# Replacements in a nanobody directed at a GIY-YIG nuclease family protein

Target, a GIY-YIG nuclease family protein or one domain of it: MQEFAQLTAFCGAEGCENVTHVSALYCVGCREKYLEKALARFPEPPKGKTWIYFMRSGEDGPIKIGQSIDPTERAVYLQTGSAEKLWIETAMLGAPEIEGRLHARFIKHRIRGEWFKPAPDIQALIVWAKKAEKEARRKRLEIAMGSDIFDSK

Starting nanobody (VHH): QVQLQESGGGLVQPGGSLRLSCSASGSLSSDAIMGWYRQALGKQRELVANINSDGNALYIDSVKGRFTISRDNAKNMVYLQMNSLKPEDTAVYFCNAEALILREFLDFEDYWGQGTQVTVSS

Backbone model:
Amino acid sequence: MQEFAQLTAFCGAEGCENVTHVSALYCVGCREKYLEKALARFPEPPKGKTWIYFMRSGEDGPIKIGQSIDPTERAVYLQTGSAEKLWIETAMLGAPEIEGRLHARFIKHRIRGEWFKPAPDIQALIVWAKKAEKEARRKRLEIAMGSDIFDSK
Amino acid sequence: QVQLQESGGGLVQPGGSLRLSCSASGSLSSDAIMGWYRQALGKQRELVANINSDGNALYIDSVKGRFTISRDNAKNMVYLQMNSLKPEDTAVYFCNAEALILREFLDFEDYWGQGTQVTVSS
Repeated sequence: MQEFAQLTAFCGAEGCENVTHVSALYCVGCREKYLEKALARFPEPPKGKTWIYFMRSGEDGPIKIGQSIDPTERAVYLQTGSAEKLWIETAMLGAPEIEGRLHARFIKHRIRGEWFKPAPDIQALIVWAKKAEKEARRKRLEIAMGSDIFDSK
Repeated sequence: QVQLQESGGGLVQPGGSLRLSCSASGSLSSDAIMGWYRQALGKQRELVANINSDGNALYIDSVKGRFTISRDNAKNMVYLQMNSLKPEDTAVYFCNAEALILREFLDFEDYWGQGTQVTVSS
């Protein structure tokens, strides 16, 4: 490996030993990884966080409030035991204990277990969370495509 | 930053009444749940009652029928009317507001007052 002090620097990604152009924060490999993460609907959560998800059972049906590191896979797993179609309306990152606090907040709407009536207050939260999901995905893509992560100065 | 301040505590005889008040300053979400907790000497803080922005209240069993929580959204005030007080109601009473926050992460922010002492003794 030939070092050119004014042309190369170590990649800024934690644990990465690659070199990159001094004007880039991350090497090509790490940039591609960040792009893949930015395009995924529910990428692997940061340490200490999980996806707090809202799952629908049938059109206009009950809402399951749960948590998973992979909500899409969770929906597929649960589908085998359900006559209704299951899908993830939306999910937001949060600490694991947030699920229980949401259950407590919406307890008067609980049908059974983790399933709730699609009451107006739960529906309003889902609408808010869907907007936040879109914004978070947009921000991940902006960072990956060349904002602060890819601008090295 | 939201700040909560309680008032209305004091010394009262068994069977007596007190009305606690809590004012919220700062920007508190209109969806916040407000409530009262209490902590007796040597015990953990416990919920007494809470009330959502629509006025729906929840009470622990030991205070049902004796305590009434109410809320004035325009003034950012929450009240606890305590009737038929018993010695076991003696505690520091804390005002609480629970706000659902959606920034980078879905979270709850809990705001607490400094507490007001209620002592029920003959």

The site combines target helices bearing Ile98, Arg101, Leu102, Arg105, Leu125 and Trp128 with a strand bearing Met92 and Leu93. The binder initially reaches it mainly through CDR3, with help from CDR1. Numbering is sequential along each chain and follows no antibody scheme. Nothing here is measured: all structures and outcomes are computed predictions.

## CDR3 at the arginines and Trp128

In N52Y+E98Y, binder Asn52 originally grazes target Lys108, while Glu98 forms salt bridges with target Arg101 and Arg105. The binder carrying this pair is predicted to underperform the starting design. No reliable pose emerges. The rings may be hard to accommodate, but their effects cannot be separated.

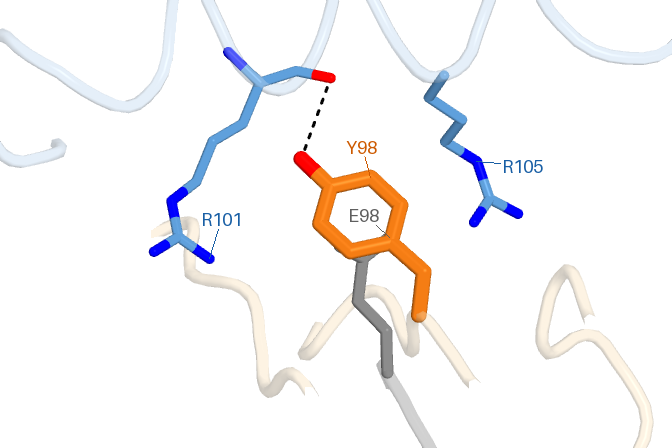
E98Y beside target Arg101 and Arg105, with the old side chain gray, the new one orange and target residues blue. These views use one predicted model apiece and draw its polar contacts as dashes; the text follows the consensus of the predictions, so the two can differ.

I33E+L102Q replaces binder Ile33, which rests on target Arg105, and binder Leu102, which packs against target Met92, Trp128 and Ala132. Modeling suggests that the binder loses affinity. Its placement becomes uncertain, and either polar replacement could be responsible.

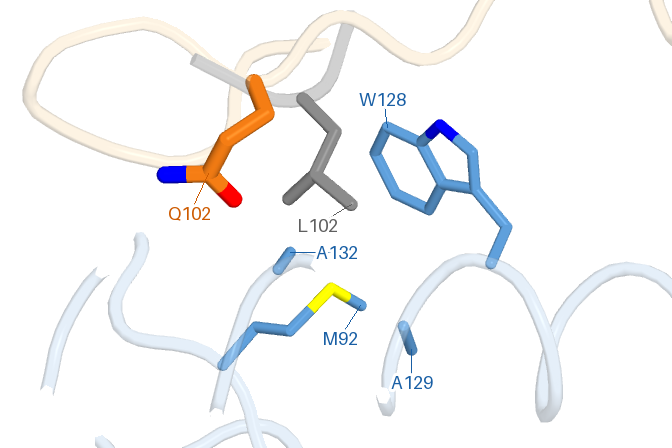
L102Q with target Met92, Trp128, Ala129 and Ala132.

E98D shortens the binder side chain that pairs with target Arg101 and Arg105. Judged against the starting design, this variant's predicted hold is far looser. No dependable pose is found. Keeping the charge is evidently insufficient, perhaps because the shorter side chain leaves its carboxylate poorly placed.

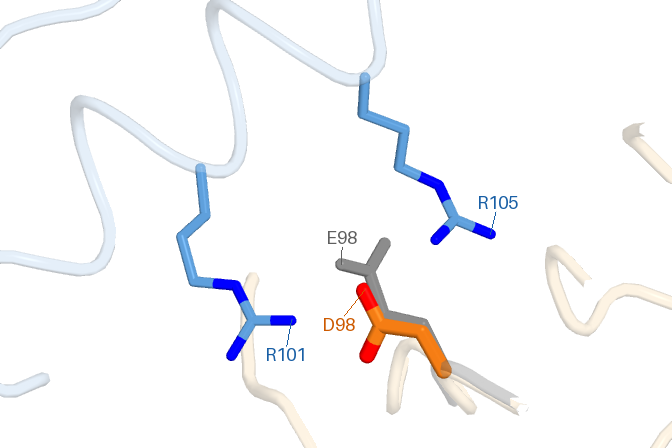
E98D laid onto the earlier pose, with target Arg101 and Arg105.

L102W+D110W changes binder Leu102, on the target patch around Trp128, and Asp110, which forms a salt bridge with target Arg101. The expectation is that the pair weakens binding. The complex is not modeled with confidence; added bulk and the missing acid are both possible causes.

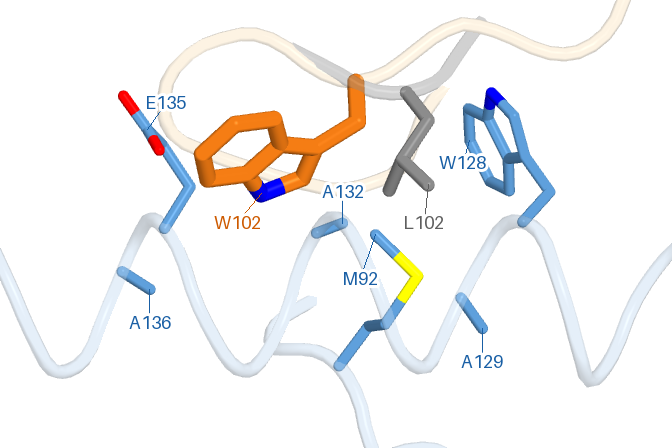
L102W with target Met92, Trp128, Ala129, Ala132, Glu135 and Ala136.

## CDR2 and the middle of CDR3

N52D+F105D places acids at binder Asn52, lightly touching target Lys108, and Phe105, packed against target Lys49 and Leu93. Assessed against the target, the variant shows a predicted gain in affinity and becomes the best design so far. Asp52 forms a salt bridge with Lys108, and Asp105 forms one with Lys49 while still touching Leu93. Binder Leu102 trades target Met92 for Leu125. Charge pairing plausibly helps, although neither replacement can be credited alone.

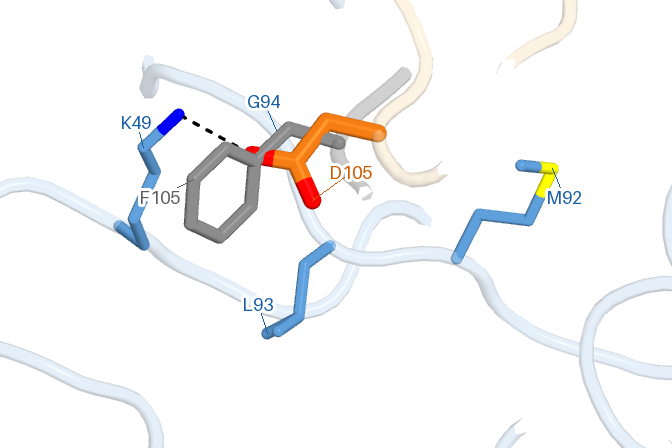
F105D with target Lys49, Met92, Leu93 and Gly94.

E98L+D105Y removes the salt bridges from binder Glu98 to target Arg101 and Arg105, and from Asp105 to target Lys49. Introduced into this binder, the pair is a predicted improvement and is carried forward. Leu98 only brushes Arg105, while Tyr105 packs on Lys49 and Leu93.

The pose shifts: binder Asp31 now lies against target Trp128, Ile33 meets target Ala124 and Leu125, and Asp52 leaves target Lys108. The new packing may outweigh the lost charge pairs. Whichever replacement drives the change, neither acid is indispensable.

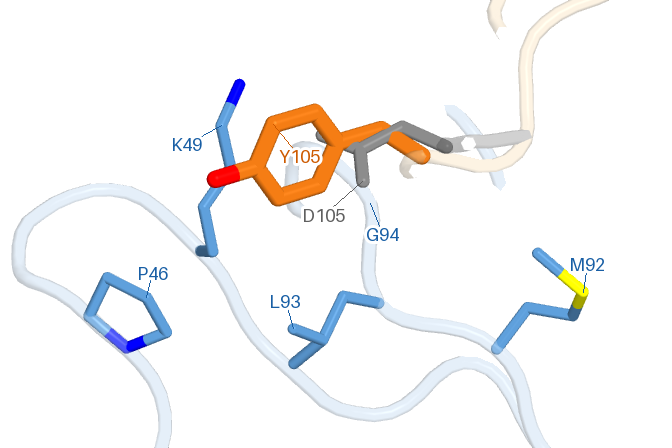
D105Y with target Pro46, Lys49, Met92, Leu93 and Gly94.

D31N+L58E alters binder Asp31, which packs on and hydrogen-bonds to target Trp128, and Leu58, which covers target Pro120 and Gln123. The binder carrying both is predicted to fall far short of the best design so far. In a different pose, Asn31 keeps only the packing, and Glu58 pairs with target Lys108 but sits near target Asp121. Like-charge repulsion and lost cover for the proline may contribute.

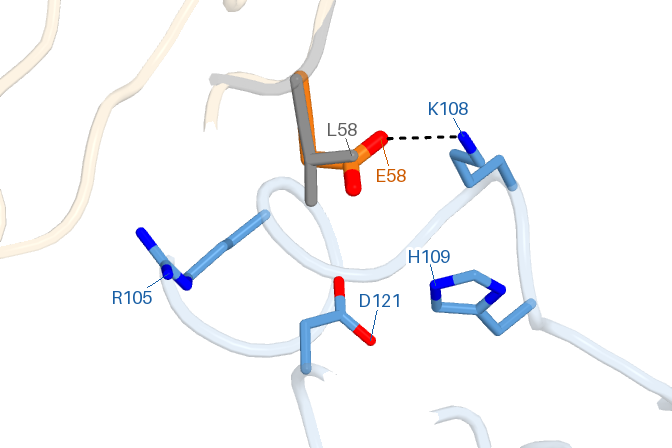
L58E with target Arg105, Lys108, His109 and Asp121, the old binder laid onto the new pose.

## CDR3 and its neighboring loops

In L102Y+F108P, binder Leu102 has only marginal contact with target Trp128, whereas Phe108 packs against target Arg101, Leu102 and Arg105. Modeling suggests a large loss of affinity. Tyr102 gains contacts with target Trp128 and Ala132, but Pro108 retains only a backbone hydrogen bond to Arg101. Losing the ring's packing is a plausible cause, though this pair does not isolate it.

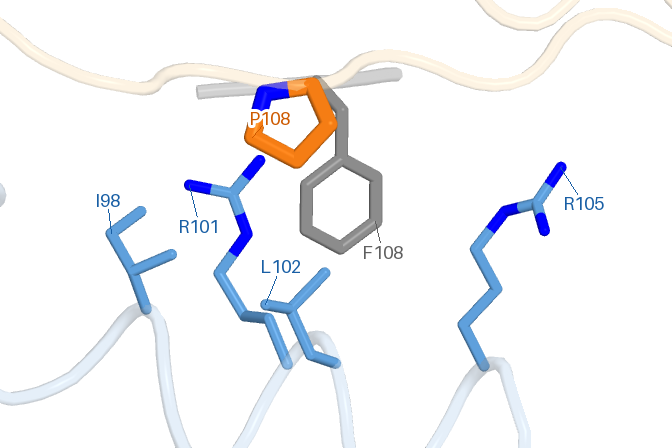
F108P with target Ile98, Arg101, Leu102 and Arg105.

Y59M+D107I replaces binder Tyr59, which skims target Pro120, and Asp107, which forms a salt bridge with target Arg101. Relative to the best design so far, the computed hold is much looser. No trustworthy pose remains. The salt bridge seems the more consequential loss, but Met59 may also contribute.

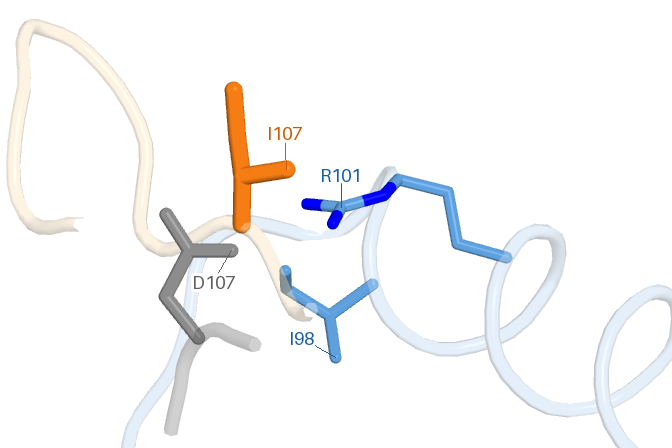
D107I laid onto the earlier pose, with target Ile98 and Arg101.

E104F puts a ring at binder Glu104, which scarcely contacts target Leu93. It is expected to leave binding about unchanged and is not retained. Phe104 packs on target Glu135, Ala136 and Lys139. This largely charged surface may offer little reward for burying a hydrophobic group.

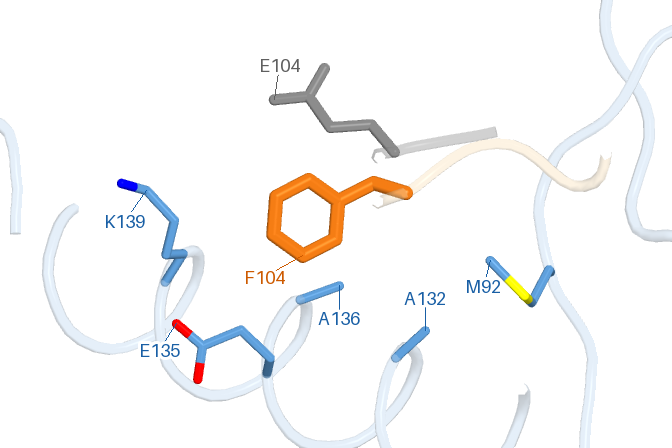
E104F with target Met92, Ala132, Glu135, Ala136 and Lys139.

I33N makes a polar residue of binder Ile33, which packs on target Ala124 and Leu125. The variant registers a predicted loss in affinity. Asn33 hardly reaches either partner, and binder Phe108 loses its packing on target Arg105. An amide probably fits this nonpolar patch less well than a branched hydrocarbon.

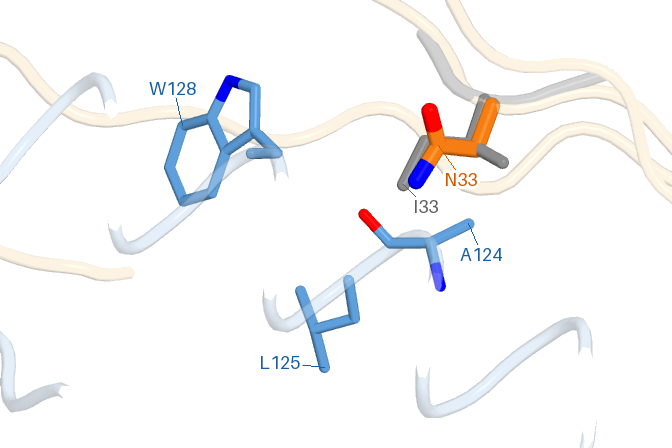
I33N with target Ala124, Leu125 and Trp128.

D107L changes only binder Asp107, the salt-bridge partner of target Arg101. In this binder it is a major predicted setback. The model finds no convincing pose. Leucine resembles aspartate in shape but has no charge, which points to the carboxylate as the important feature.

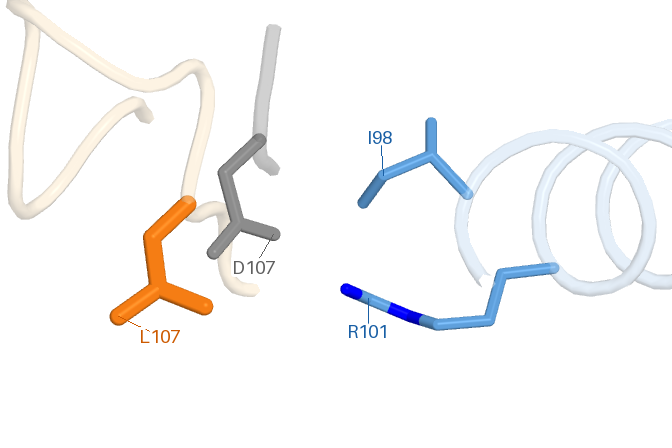
D107L laid onto the earlier pose, with target Ile98 and Arg101.

N56D+R103V affects binder Asn56 and Arg103, neither of which contacts the target consistently. The binder carrying them is predicted roughly to match the best design so far, which stays in place. Neither new side chain finds a stable partner, and small contact changes elsewhere appear to have little net effect.

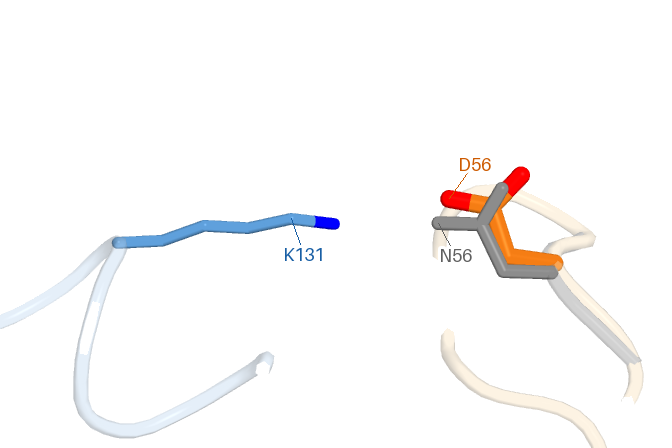
N56D with target Lys131.

## CDR3 along the target helices

F108Y adds a hydroxyl to binder Phe108, whose ring lies against target Arg101, Leu102 and Arg105. Modeling suggests that affinity falls. Tyr108 gains a hydrogen bond to the Arg101 backbone but no longer packs on Arg105. The hydroxyl may displace the ring from a closely fitting position.

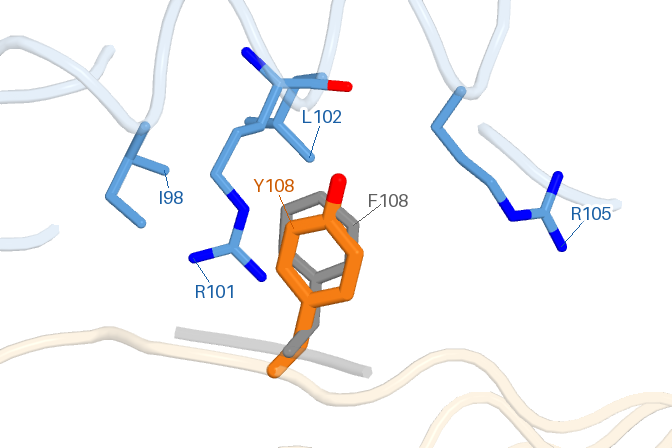
F108Y with target Ile98, Arg101, Leu102 and Arg105.

L102E introduces an acid at binder Leu102, which in the current pose only grazes target Trp128. Judged against the best design so far, the predicted hold is firmer, and the replacement is kept. Glu102 likewise just touches Trp128, so the contacts do not explain the gain.

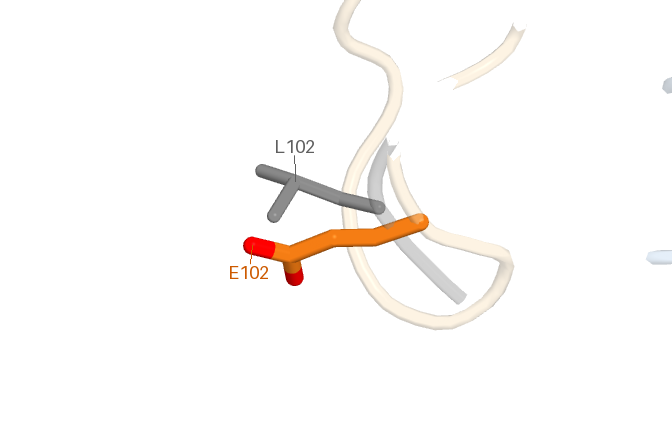
L102E, with no target residue near enough to be drawn.

D107I, now on its own, replaces binder Asp107, which touches target Ile98 and pairs with target Arg101. The expectation is much weaker binding. Ile107 makes no lasting contact, and binder Asp31, Tyr37 and Leu58 also lose interactions. As with D107L, the result suggests that this salt bridge helps anchor the wider interface.

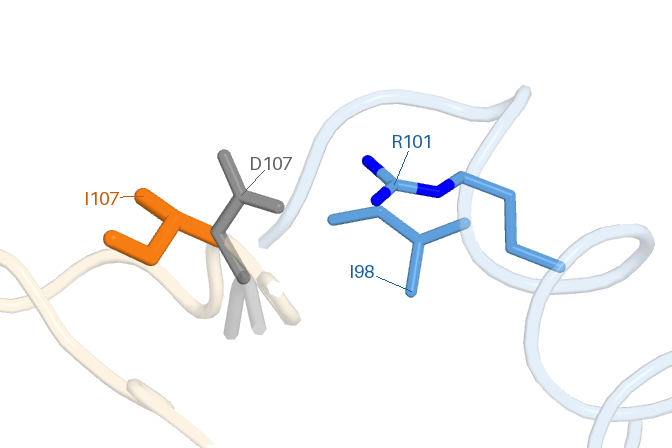
D107I with target Ile98 and Arg101.

L100E+D110G changes binder Leu100, packed on target Trp128, and Asp110, which now forms a salt bridge with target Arg105. The variant shows a large computed drop in affinity. Its pose is unresolved. A charge against the indole, the missing salt bridge and glycine's flexibility could each contribute.

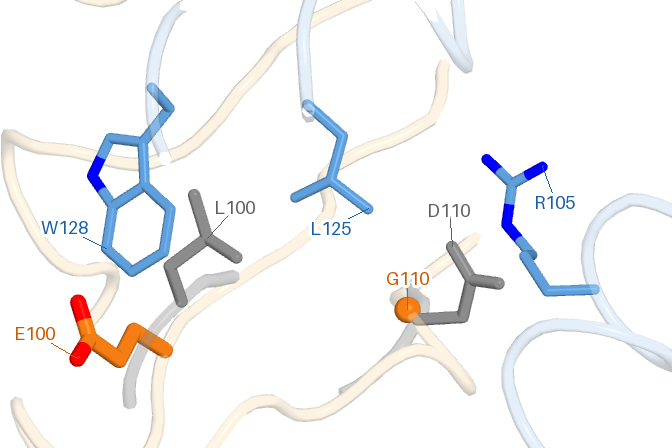
L100E+D110G laid onto the earlier pose, with target Arg105, Leu125 and Trp128.

F108S removes the ring of binder Phe108 from among target Arg101, Leu102 and Arg105. Introduced alone, it is a severe predicted setback. No pose is assigned with confidence. Serine is probably too small and polar to cover the leucine and the arginine stems, in keeping with the proline-containing variant.

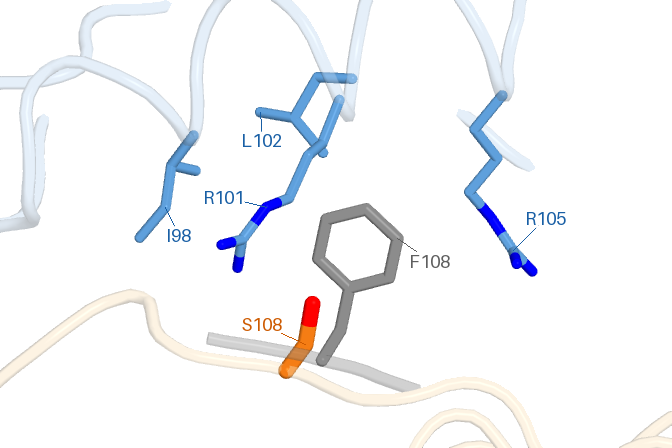
F108S with target Ile98, Arg101, Leu102 and Arg105.

## The whole interface

The best design overall carries N52D+E98L+L102E+F105Y. It has a confidently modeled interface and is predicted to bind far better than the starting nanobody.

Final sequence: QVQLQESGGGLVQPGGSLRLSCSASGSLSSDAIMGWYRQALGKQRELVANIDSDGNALYIDSVKGRFTISRDNAKNMVYLQMNSLKPEDTAVYFCNALALIEREYLDFEDYWGQGTQVTVSS

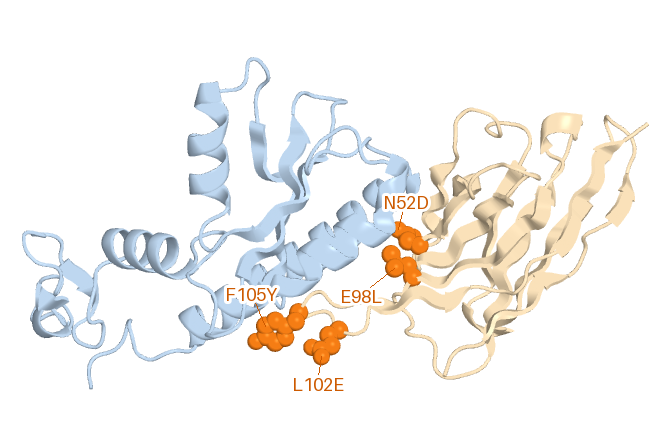
The final complex, with the target pale blue, the binder pale orange and side chains that differ from the start as orange spheres.

The predictions favor a binder that meets the target's Arg101–Arg105 helix with both charge and packing. The clearest requirements are an acid at binder position 107, paired with target Arg101, and phenylalanine at 108, lying against both arginines and target Leu102. Binder Asp110 pairs with target Arg105, although its contribution is not isolated.

Nonpolar packing is favored at binder Ile33, on target Ala124 and Leu125. Less directly supported, because they are changed only in pairs, are binder Leu100 on target Trp128, Leu58 on target Pro120, and Tyr105 on target Lys49 and Leu93. Binder Leu106, never replaced, packs on target Ile52, Met92 and Ile98 and hydrogen-bonds through its backbone to target Leu93. At the rim, binder Asp52 and Asp54 pair with target Lys131. Glutamate is preferred to leucine at binder position 102 in this pose, while positions 56, 103 and 104 appear tolerant.

The predictions disfavor hydrophobic residues at binder position 107, a smaller or hydroxylated side chain at 108, asparagine at 33 and, in the starting pose, aspartate at 98. Extra contacts alone are a poor guide: new ones at the edge bring no clear predicted benefit, and those gained while the central packing is disturbed do not make up for it.